The surface this nanobody covers is a patch where helices meet strands on a putative quinol monooxygenase from Kiloniellaceae. It combines aliphatic and aromatic side chains with several acidic and basic ones.

The target sequence: MLWISAGIEVQDHAEIERARTELEKLVAATQHEPDCFKFEILQNIEKPQCFTLWECWADADALKAHFETTHTKAYLALGLTEVNYIERLESCAGGAMEQAA

The starting nanobody: QVQLVESGGGSVQAGGSLRLSCAASGSTDLILVYGWFRQAPGKEREGVAALIKVLGKTYYADSVKGRFTVSLDNAKNTVYLQMNSLKPEDTALYYCAALDYVFTGPGNPNVYQYWGQGTQVTVSA

Folding the sequences together gives this model.
Amino acid sequence: MLWISAGIEVQDHAEIERARTELEKLVAATQHEPDCFKFEILQNIEKPQCFTLWECWADADALKAHFETTHTKAYLALGLTEVNYIERLESCAGGAMEQAA
Amino acid sequence: QVQLVESGGGSVQAGGSLRLSCAASGSTDLILVYGWFRQAPGKEREGVAALIKVLGKTYYADSVKGRFTVSLDNAKNTVYLQMNSLKPEDTALYYCAALDYVFTGPGNPNVYQYWGQGTQVTVSA
């Protein structure tokens, strides 16, 4: 399991509502990816140009496959947001893959 | 685990050209973005260029647009920075960086996962 906490920021404040709409489409399409266990996008209340992505993938290959999908490439091609931070996280329970061995 | 090794730095007169290389090794199949950064003495590290593999796109800082070109040789896992029309203000330590996540634009240094040790570029007036 690979958990991701990432912050993204809309660069042109006039496009915040467009970005929100396009991110909702991205969330909906991403739910159908077979190795996506969580993909949520949350808007910052005090800084509405900022969004937090909360993600869970089967592994790093699943994350790579997500970025290769048509729906993800279509969002990224719009150039609406940049990434401020990325945190790669694992469960505090010692990782499920180690226990499977 | 990815290792990055820069080379190709050196001294050149203003108006000259240099080509930097960054050889990547290890788990390079997971890398989705390569970036070039630079840091001049007394300044913060700044993004110079980025290559986004899955989009087939490159991004440049405004200060280098039209002068610098980033490219990738997938067979050699080597990313290049061709620097033309060099200026004294381009003098800096240049770093290669890599990331297994995608964004648009040159990016900030805090999001990159893997870093090389840097190669010095010095441009004399």

Every structure and outcome here is computed from models of the complex, not measured. Residues are numbered sequentially along each chain, not by an antibody scheme. Each candidate makes replacements in the nanobody's binding loops (CDRs) and is compared with the parent, the best design so far.

What does Lys57Arg do in CDR2? The candidate ranks about the same, so the parent stays. Lysine has no steady partner, while arginine reaches target Ala77. That added contact brings no clear benefit here.

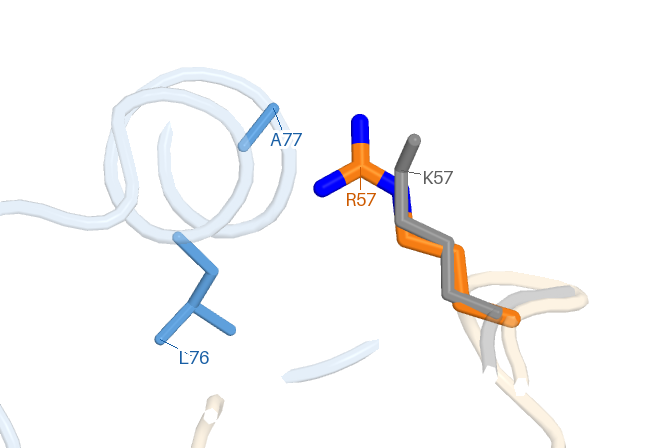
Lys57Arg near target Leu76 and Ala77, with the old side chain gray, the new one orange and target residues blue. Each close-up shows one of several predicted models, with close polar atoms joined by dashes; some don't hold up in repeat predictions, and the text doesn't count them.

How does Leu32Gln fare in CDR1? It ranks better and becomes the parent. Leucine lies against target Lys64 and Phe67; glutamine keeps only Phe67, and the backbone hydrogen bond from binder Asp29 to target Lys64 disappears. A polar amide may suit the lysine's neighborhood, but the contacts alone do not explain the gain.

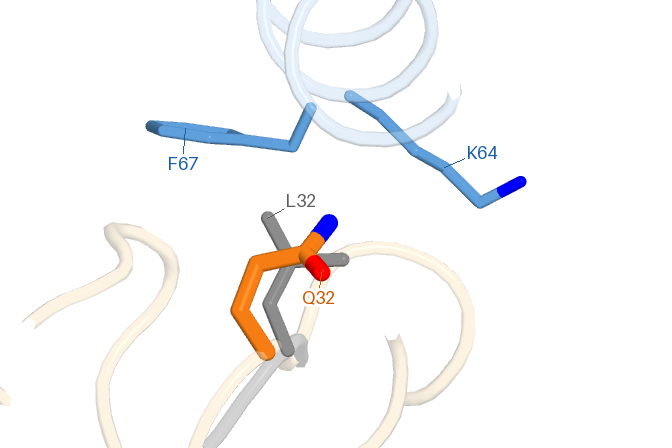
Leu32Gln beside target Lys64 and Phe67.

What follows from Leu30Ile/Tyr101Trp/Gly105Glu, across CDR1 and CDR3? The modelled interaction gets much weaker. Binder Tyr101 sits among target Ile4, Leu63, Phe67 and Ile86 and hydrogen-bonds to target Glu55. Tryptophan reaches more hydrophobic residues but gives up that bond. Ile30 keeps target Ala60 while losing Asp61 and Lys64, and Glu105 brings a like charge near target Glu82. Any of these could contribute.

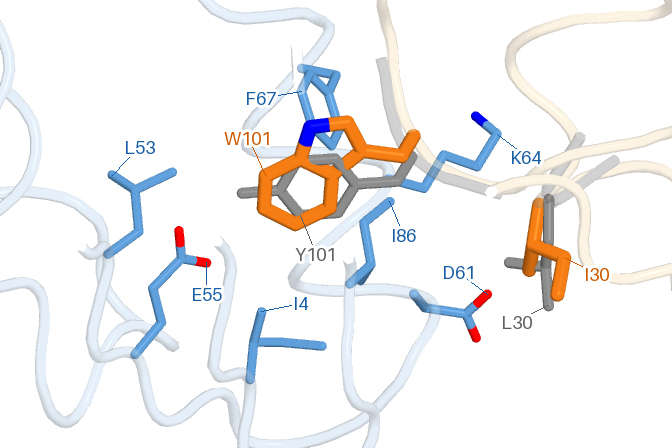
Tyr101Trp and Leu30Ile among target Ile4, Glu55, Asp61, Lys64, Phe67 and Ile86.

Where does Asp100Pro/Tyr101Leu/Gly105Asn, all in CDR3, rank? Far worse, and the model cannot place it reliably. The replacements remove the acid that pairs with target Arg88 and the hydroxyl that bonds to target Glu55. Adding proline and removing glycine may also restrict the loop's shape.

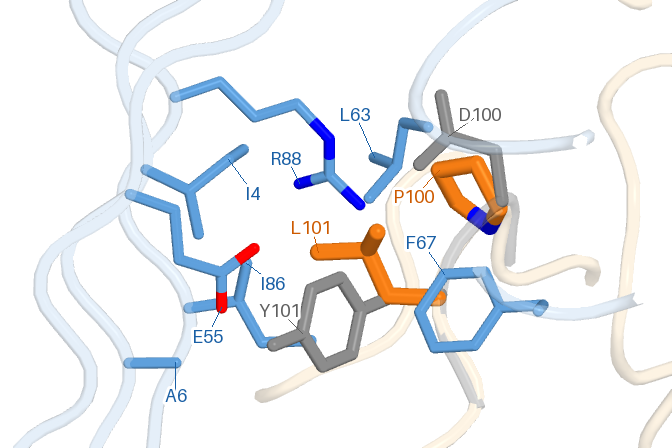
Tyr101Leu and Asp100Pro, laid onto the parent's pose, near target Glu55, Phe67 and Arg88.

And Leu30Ala/Val102Leu, in CDR1 and CDR3? This pair ranks far worse. Alanine loses the leucine's contacts with target Ala60, Asp61 and Lys64. Leu102 meets target Phe67 and Leu76 as valine does, but binder Thr104 loses its hydrogen bond to the backbone of target Thr81. The extra bulk may displace the loop, though neither replacement is isolated.

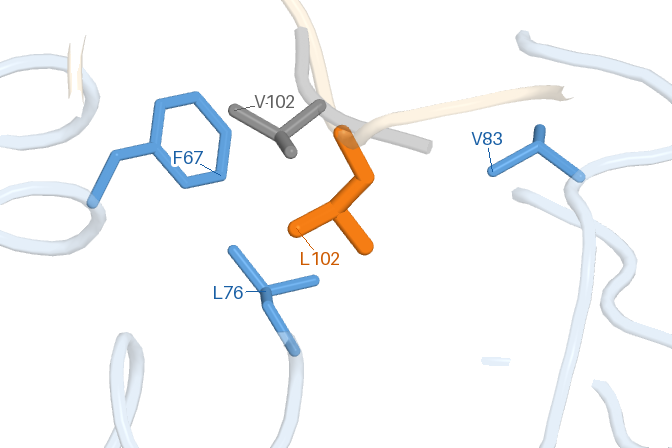
Val102Leu beside target Phe67, Leu76 and Val83.

What happens with Thr104Lys in CDR3? The modelled interaction becomes far weaker, with no dependable arrangement of the complex. Threonine's short side chain hydrogen-bonds to the backbone of target Thr81, a geometry that long, charged lysine probably cannot reproduce.

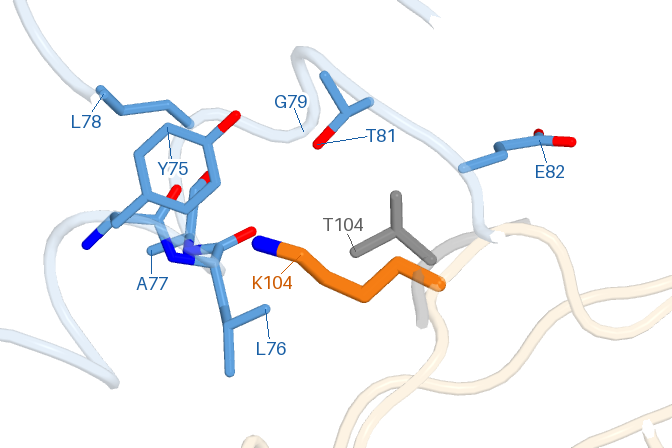
Thr104Lys, laid onto the parent's pose, near target Leu76, Thr81 and Glu82.

How does Tyr101Arg compare? It ranks far worse, and its position on the target is uncertain. Arginine could in principle pair with target Glu55, but the tyrosine's other neighbors are hydrophobic. Trading an aromatic ring for a charge there is probably costly.

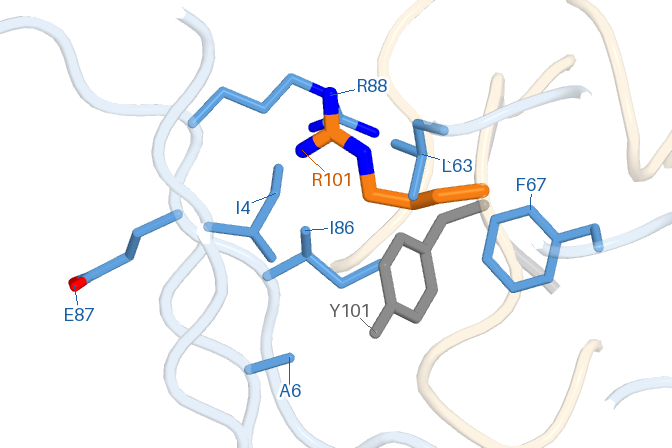
Tyr101Arg, laid onto the parent's pose, among target Ile4, Leu63, Phe67 and Ile86.

What comes of Asp29Trp/Tyr101Glu? The candidate ranks far worse and yields no trustworthy pose. Binder Asp29, in CDR1, only grazes target Lys64 in the parent. Glu101 would put an acid in a hydrophobic pocket beside target Glu55, making it the likelier cause, although the tryptophan cannot be cleared.

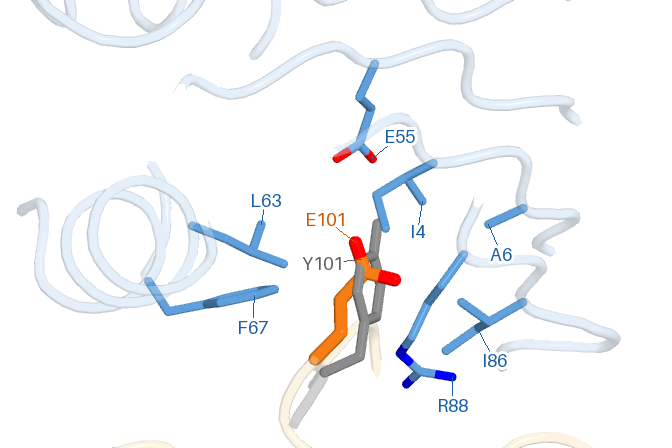
Tyr101Glu with target Ile4, Glu55, Leu63, Phe67 and Ile86.

Does Leu99Tyr in CDR3 move the ranking? It stays about level, and the parent is kept. Both side chains rest against target Ile86. The larger ring finds no new partner, although binder Tyr101 now touches target Ala6.

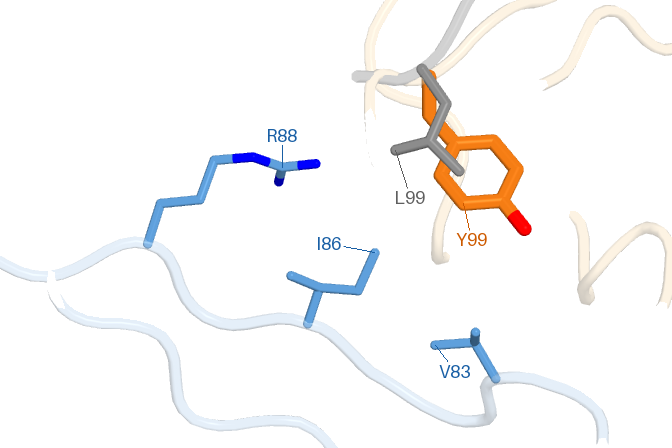
Leu99Tyr near target Val83, Ile86 and Arg88.

What is the effect of Gln32Phe/Asp100Leu? The modelled interaction gets much weaker. Phe32 adds target Lys64 to the existing Phe67 contact, but Leu100 cannot keep the salt bridge to target Arg88. Binder Gln113 also leaves that arginine, and binder Val54 leaves target Glu68 and Lys73. Depriving Arg88 of a polar partner is a plausible part of the cost.

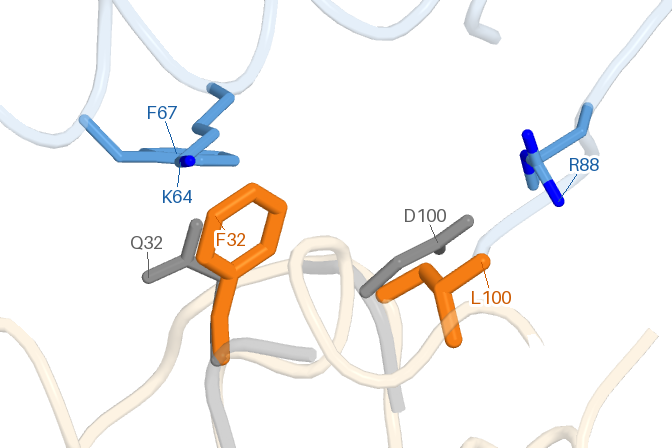
Gln32Phe and Asp100Leu with target Lys64, Phe67 and Arg88.

How about Lys57Val/Val111Gln/Gln113Glu, across CDR2 and CDR3? It ranks far worse, even though Glu113 turns a hydrogen bond with target Arg88 into a salt bridge. Position 111 trades hydrophobic contact with target Val83 and Tyr85 for a hydrogen bond to Val83's backbone. Binder Leu99 loses target Ile86, and Val57 gives up a faint touch on target Ala77. The lost packing along the strand may outweigh the polar gains.

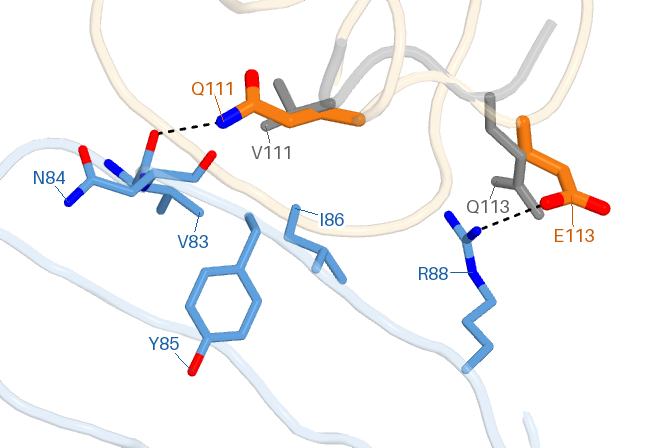
Val111Gln and Gln113Glu along target Val83, Tyr85, Ile86 and Arg88.

Where does Lys57Leu land? About even with the parent, which is retained. Lysine only brushes target Ala77 and leucine makes no lasting contact, so little changes at the interface.

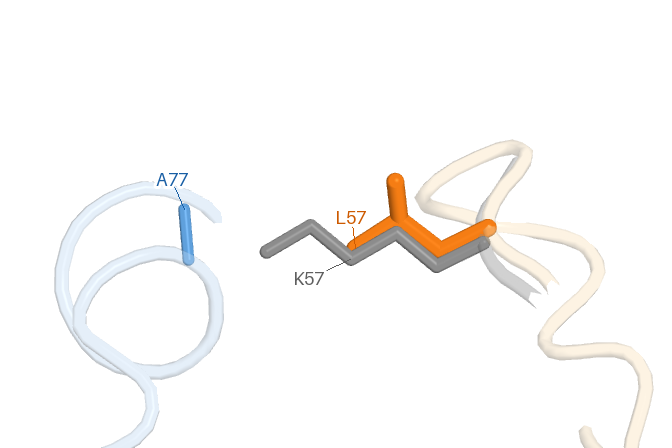
Lys57Leu near target Ala77.

What does Leu30Phe change? The modelled interaction is essentially unchanged, and leucine stays. Both residues cover target Ala60, Asp61 and Lys64, suggesting that this helical surface accepts a ring without rewarding it.

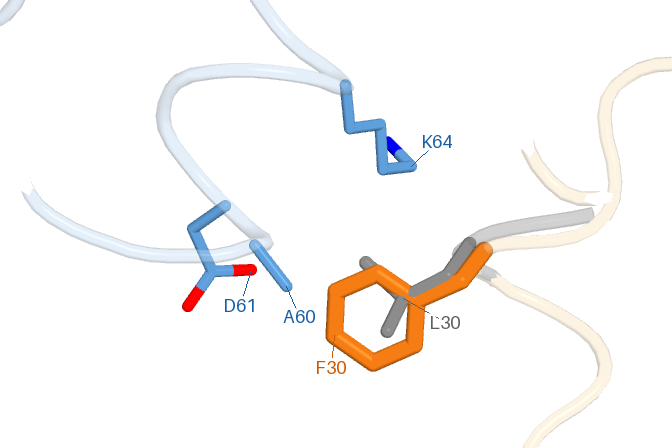
Leu30Phe against target Ala60, Asp61 and Lys64.

How does Asp100Glu/Val102Ala turn out? The modelled interaction gets stronger, and both replacements are carried forward. The longer acid keeps the salt bridge to target Arg88. Alanine retains target Phe67 but releases Leu76, while binder Val111 gains target Ile86. More reach at 100 or less bulk at 102 may help CDR3 settle, but the effects cannot be separated.

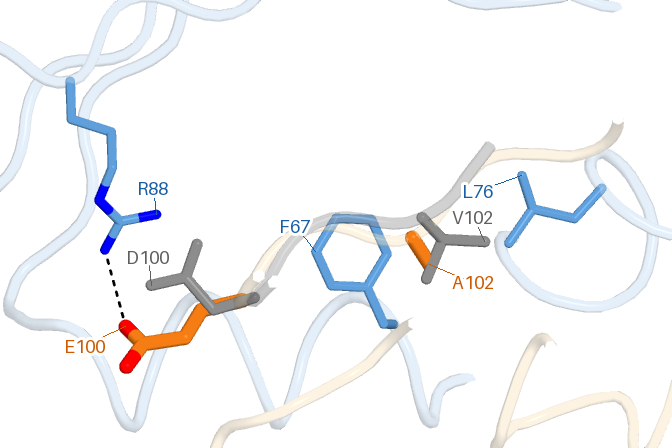
Val102Ala and Asp100Glu with target Phe67, Leu76 and Arg88.

What results from Lys57Arg/Leu99Ser/Pro106Val, in CDR2 and CDR3? The candidate ranks better and takes over as parent. Arg57 lies against target Ala77 and hydrogen-bonds to its backbone, where lysine hardly reaches. Ser99 loosens contact with target Ile86, and Val106 loses proline's slight touch on target Glu82. The new bond may help, but Lys57Arg alone is neutral in the starting design, so it cannot take sole credit.

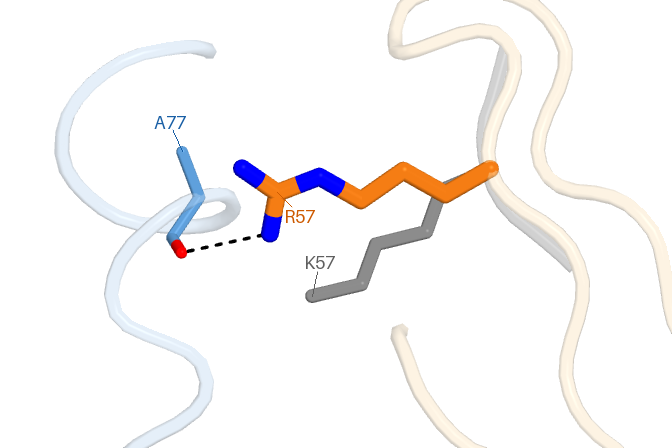
Lys57Arg beside target Ala77.

How does the model treat Asp29Thr/Val111Met? It ranks the pair far worse and finds no convincing placement. Threonine removes a like charge near target Asp61, which would seem helpful. Methionine may fit poorly where compact valine meets target Val83, Tyr85 and Ile86, but without a reliable structure this is conjecture.

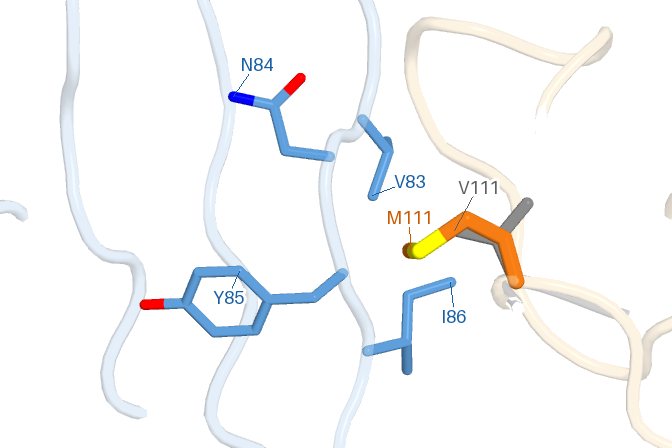
Val111Met, laid onto the parent's pose, near target Val83, Tyr85 and Ile86.

And Leu30Ala/Glu100Thr? The ranking hardly moves, so the parent stands. Ala30 loses target Ala60 and Asp61 and only skims Lys64, while binder Asp29 escapes the like charge of Asp61. At target Arg88, hydrogen bonds from binder Thr100 and Gln113 replace the salt bridge, so neutral polar partners may suffice. The tolerance of Ala30 here also casts suspicion on Val102Leu in the earlier pair, though the backgrounds differ.

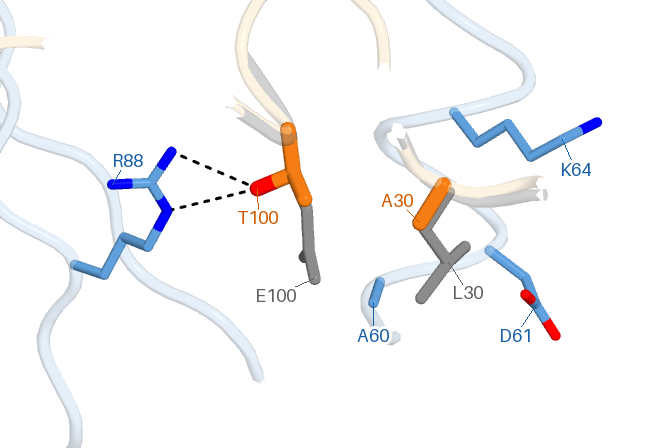
Glu100Thr and Leu30Ala with target Ala60, Asp61, Lys64 and Arg88.

What does Ala102Val/Thr104Lys produce? A much weaker modelled interaction, in a different pose. Position 102 moves from target Phe67 to Glu82, and position 104 leaves target Leu76 and Thr81 for a salt bridge with target Glu9. Both new residues make backbone hydrogen bonds with target Val83, without making up the loss. Earlier parents carry Val102 and Thr104Lys alone ranks far worse, so lysine is the likelier cause.

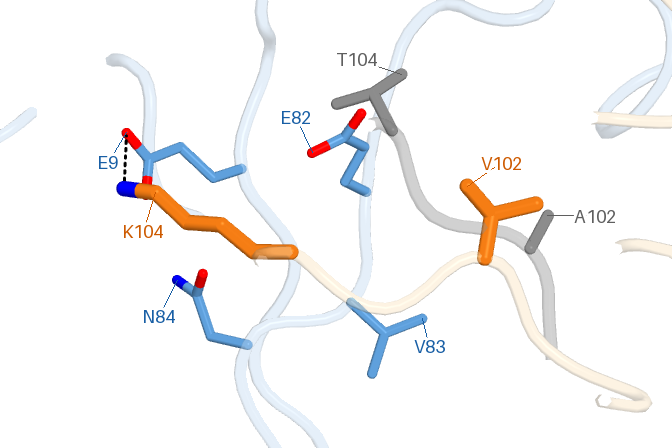
Thr104Lys and Ala102Val, with the parent laid onto the new pose, near target Glu9, Glu82, Val83 and Asn84.

Where does Gln32Ile/Ser99Asp/Asn108Leu, across CDR1 and CDR3, stand? It ranks worse and is set aside. Ile32 keeps target Phe67, and Leu108 makes firmer contact with target Asn84. Asp99 forms a salt bridge with target Arg88 as binder Glu100 loses its own, suggesting that the acids compete. Binder Asp29 and Gln113 gain hydrogen bonds, but in CDR2, Val54 loses target Lys73 and Leu55 loses target Ala77.

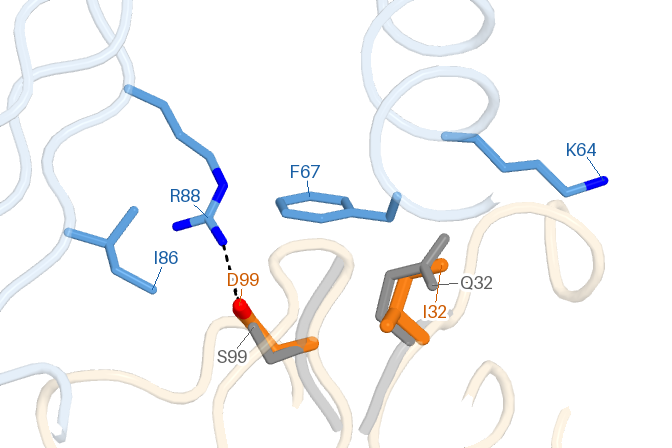
Gln32Ile and Ser99Asp with target Lys64, Phe67, Ile86 and Arg88.

The best design overall carries Leu32Gln/Lys57Arg/Leu99Ser/Asp100Glu/Val102Ala/Pro106Val. It ranks far better than the start, and its interface is predicted with confidence.

Its sequence: QVQLVESGGGSVQAGGSLRLSCAASGSTDLIQVYGWFRQAPGKEREGVAALIKVLGRTYYADSVKGRFTVSLDNAKNTVYLQMNSLKPEDTALYYCAASEYAFTGVGNPNVYQYWGQGTQVTVSA

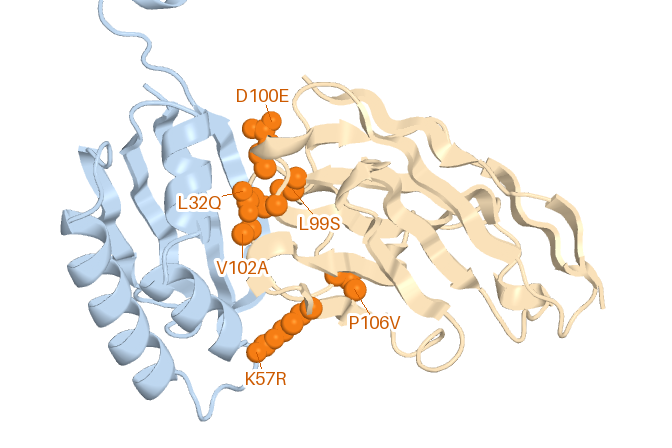
The whole final complex, with the target pale blue, the binder pale orange and side chains that differ from the start as orange spheres.

Against this target, the predictions favor an interface carried by CDR3. They prefer tyrosine at binder position 101, with its ring in the hydrophobic pocket and its hydroxyl on target Glu55, threonine at 104 to bond with the backbone of target Thr81, and compact valine at 111 against the strand. Target Arg88 appears to want an acidic or hydrogen-bonding partner at 100, and glutamate there does well together with a small alanine at 102. In the other loops, glutamine is favored at 32 and arginine at 57 belongs to the best combination, while positions 30 and 57 tolerate some variety. The predictions argue against a charge at 101 or lysine at 104. Less directly, they discourage a hydrophobic residue at 100, extra bulk at 102, longer side chains at 111 and a competing acid at 99.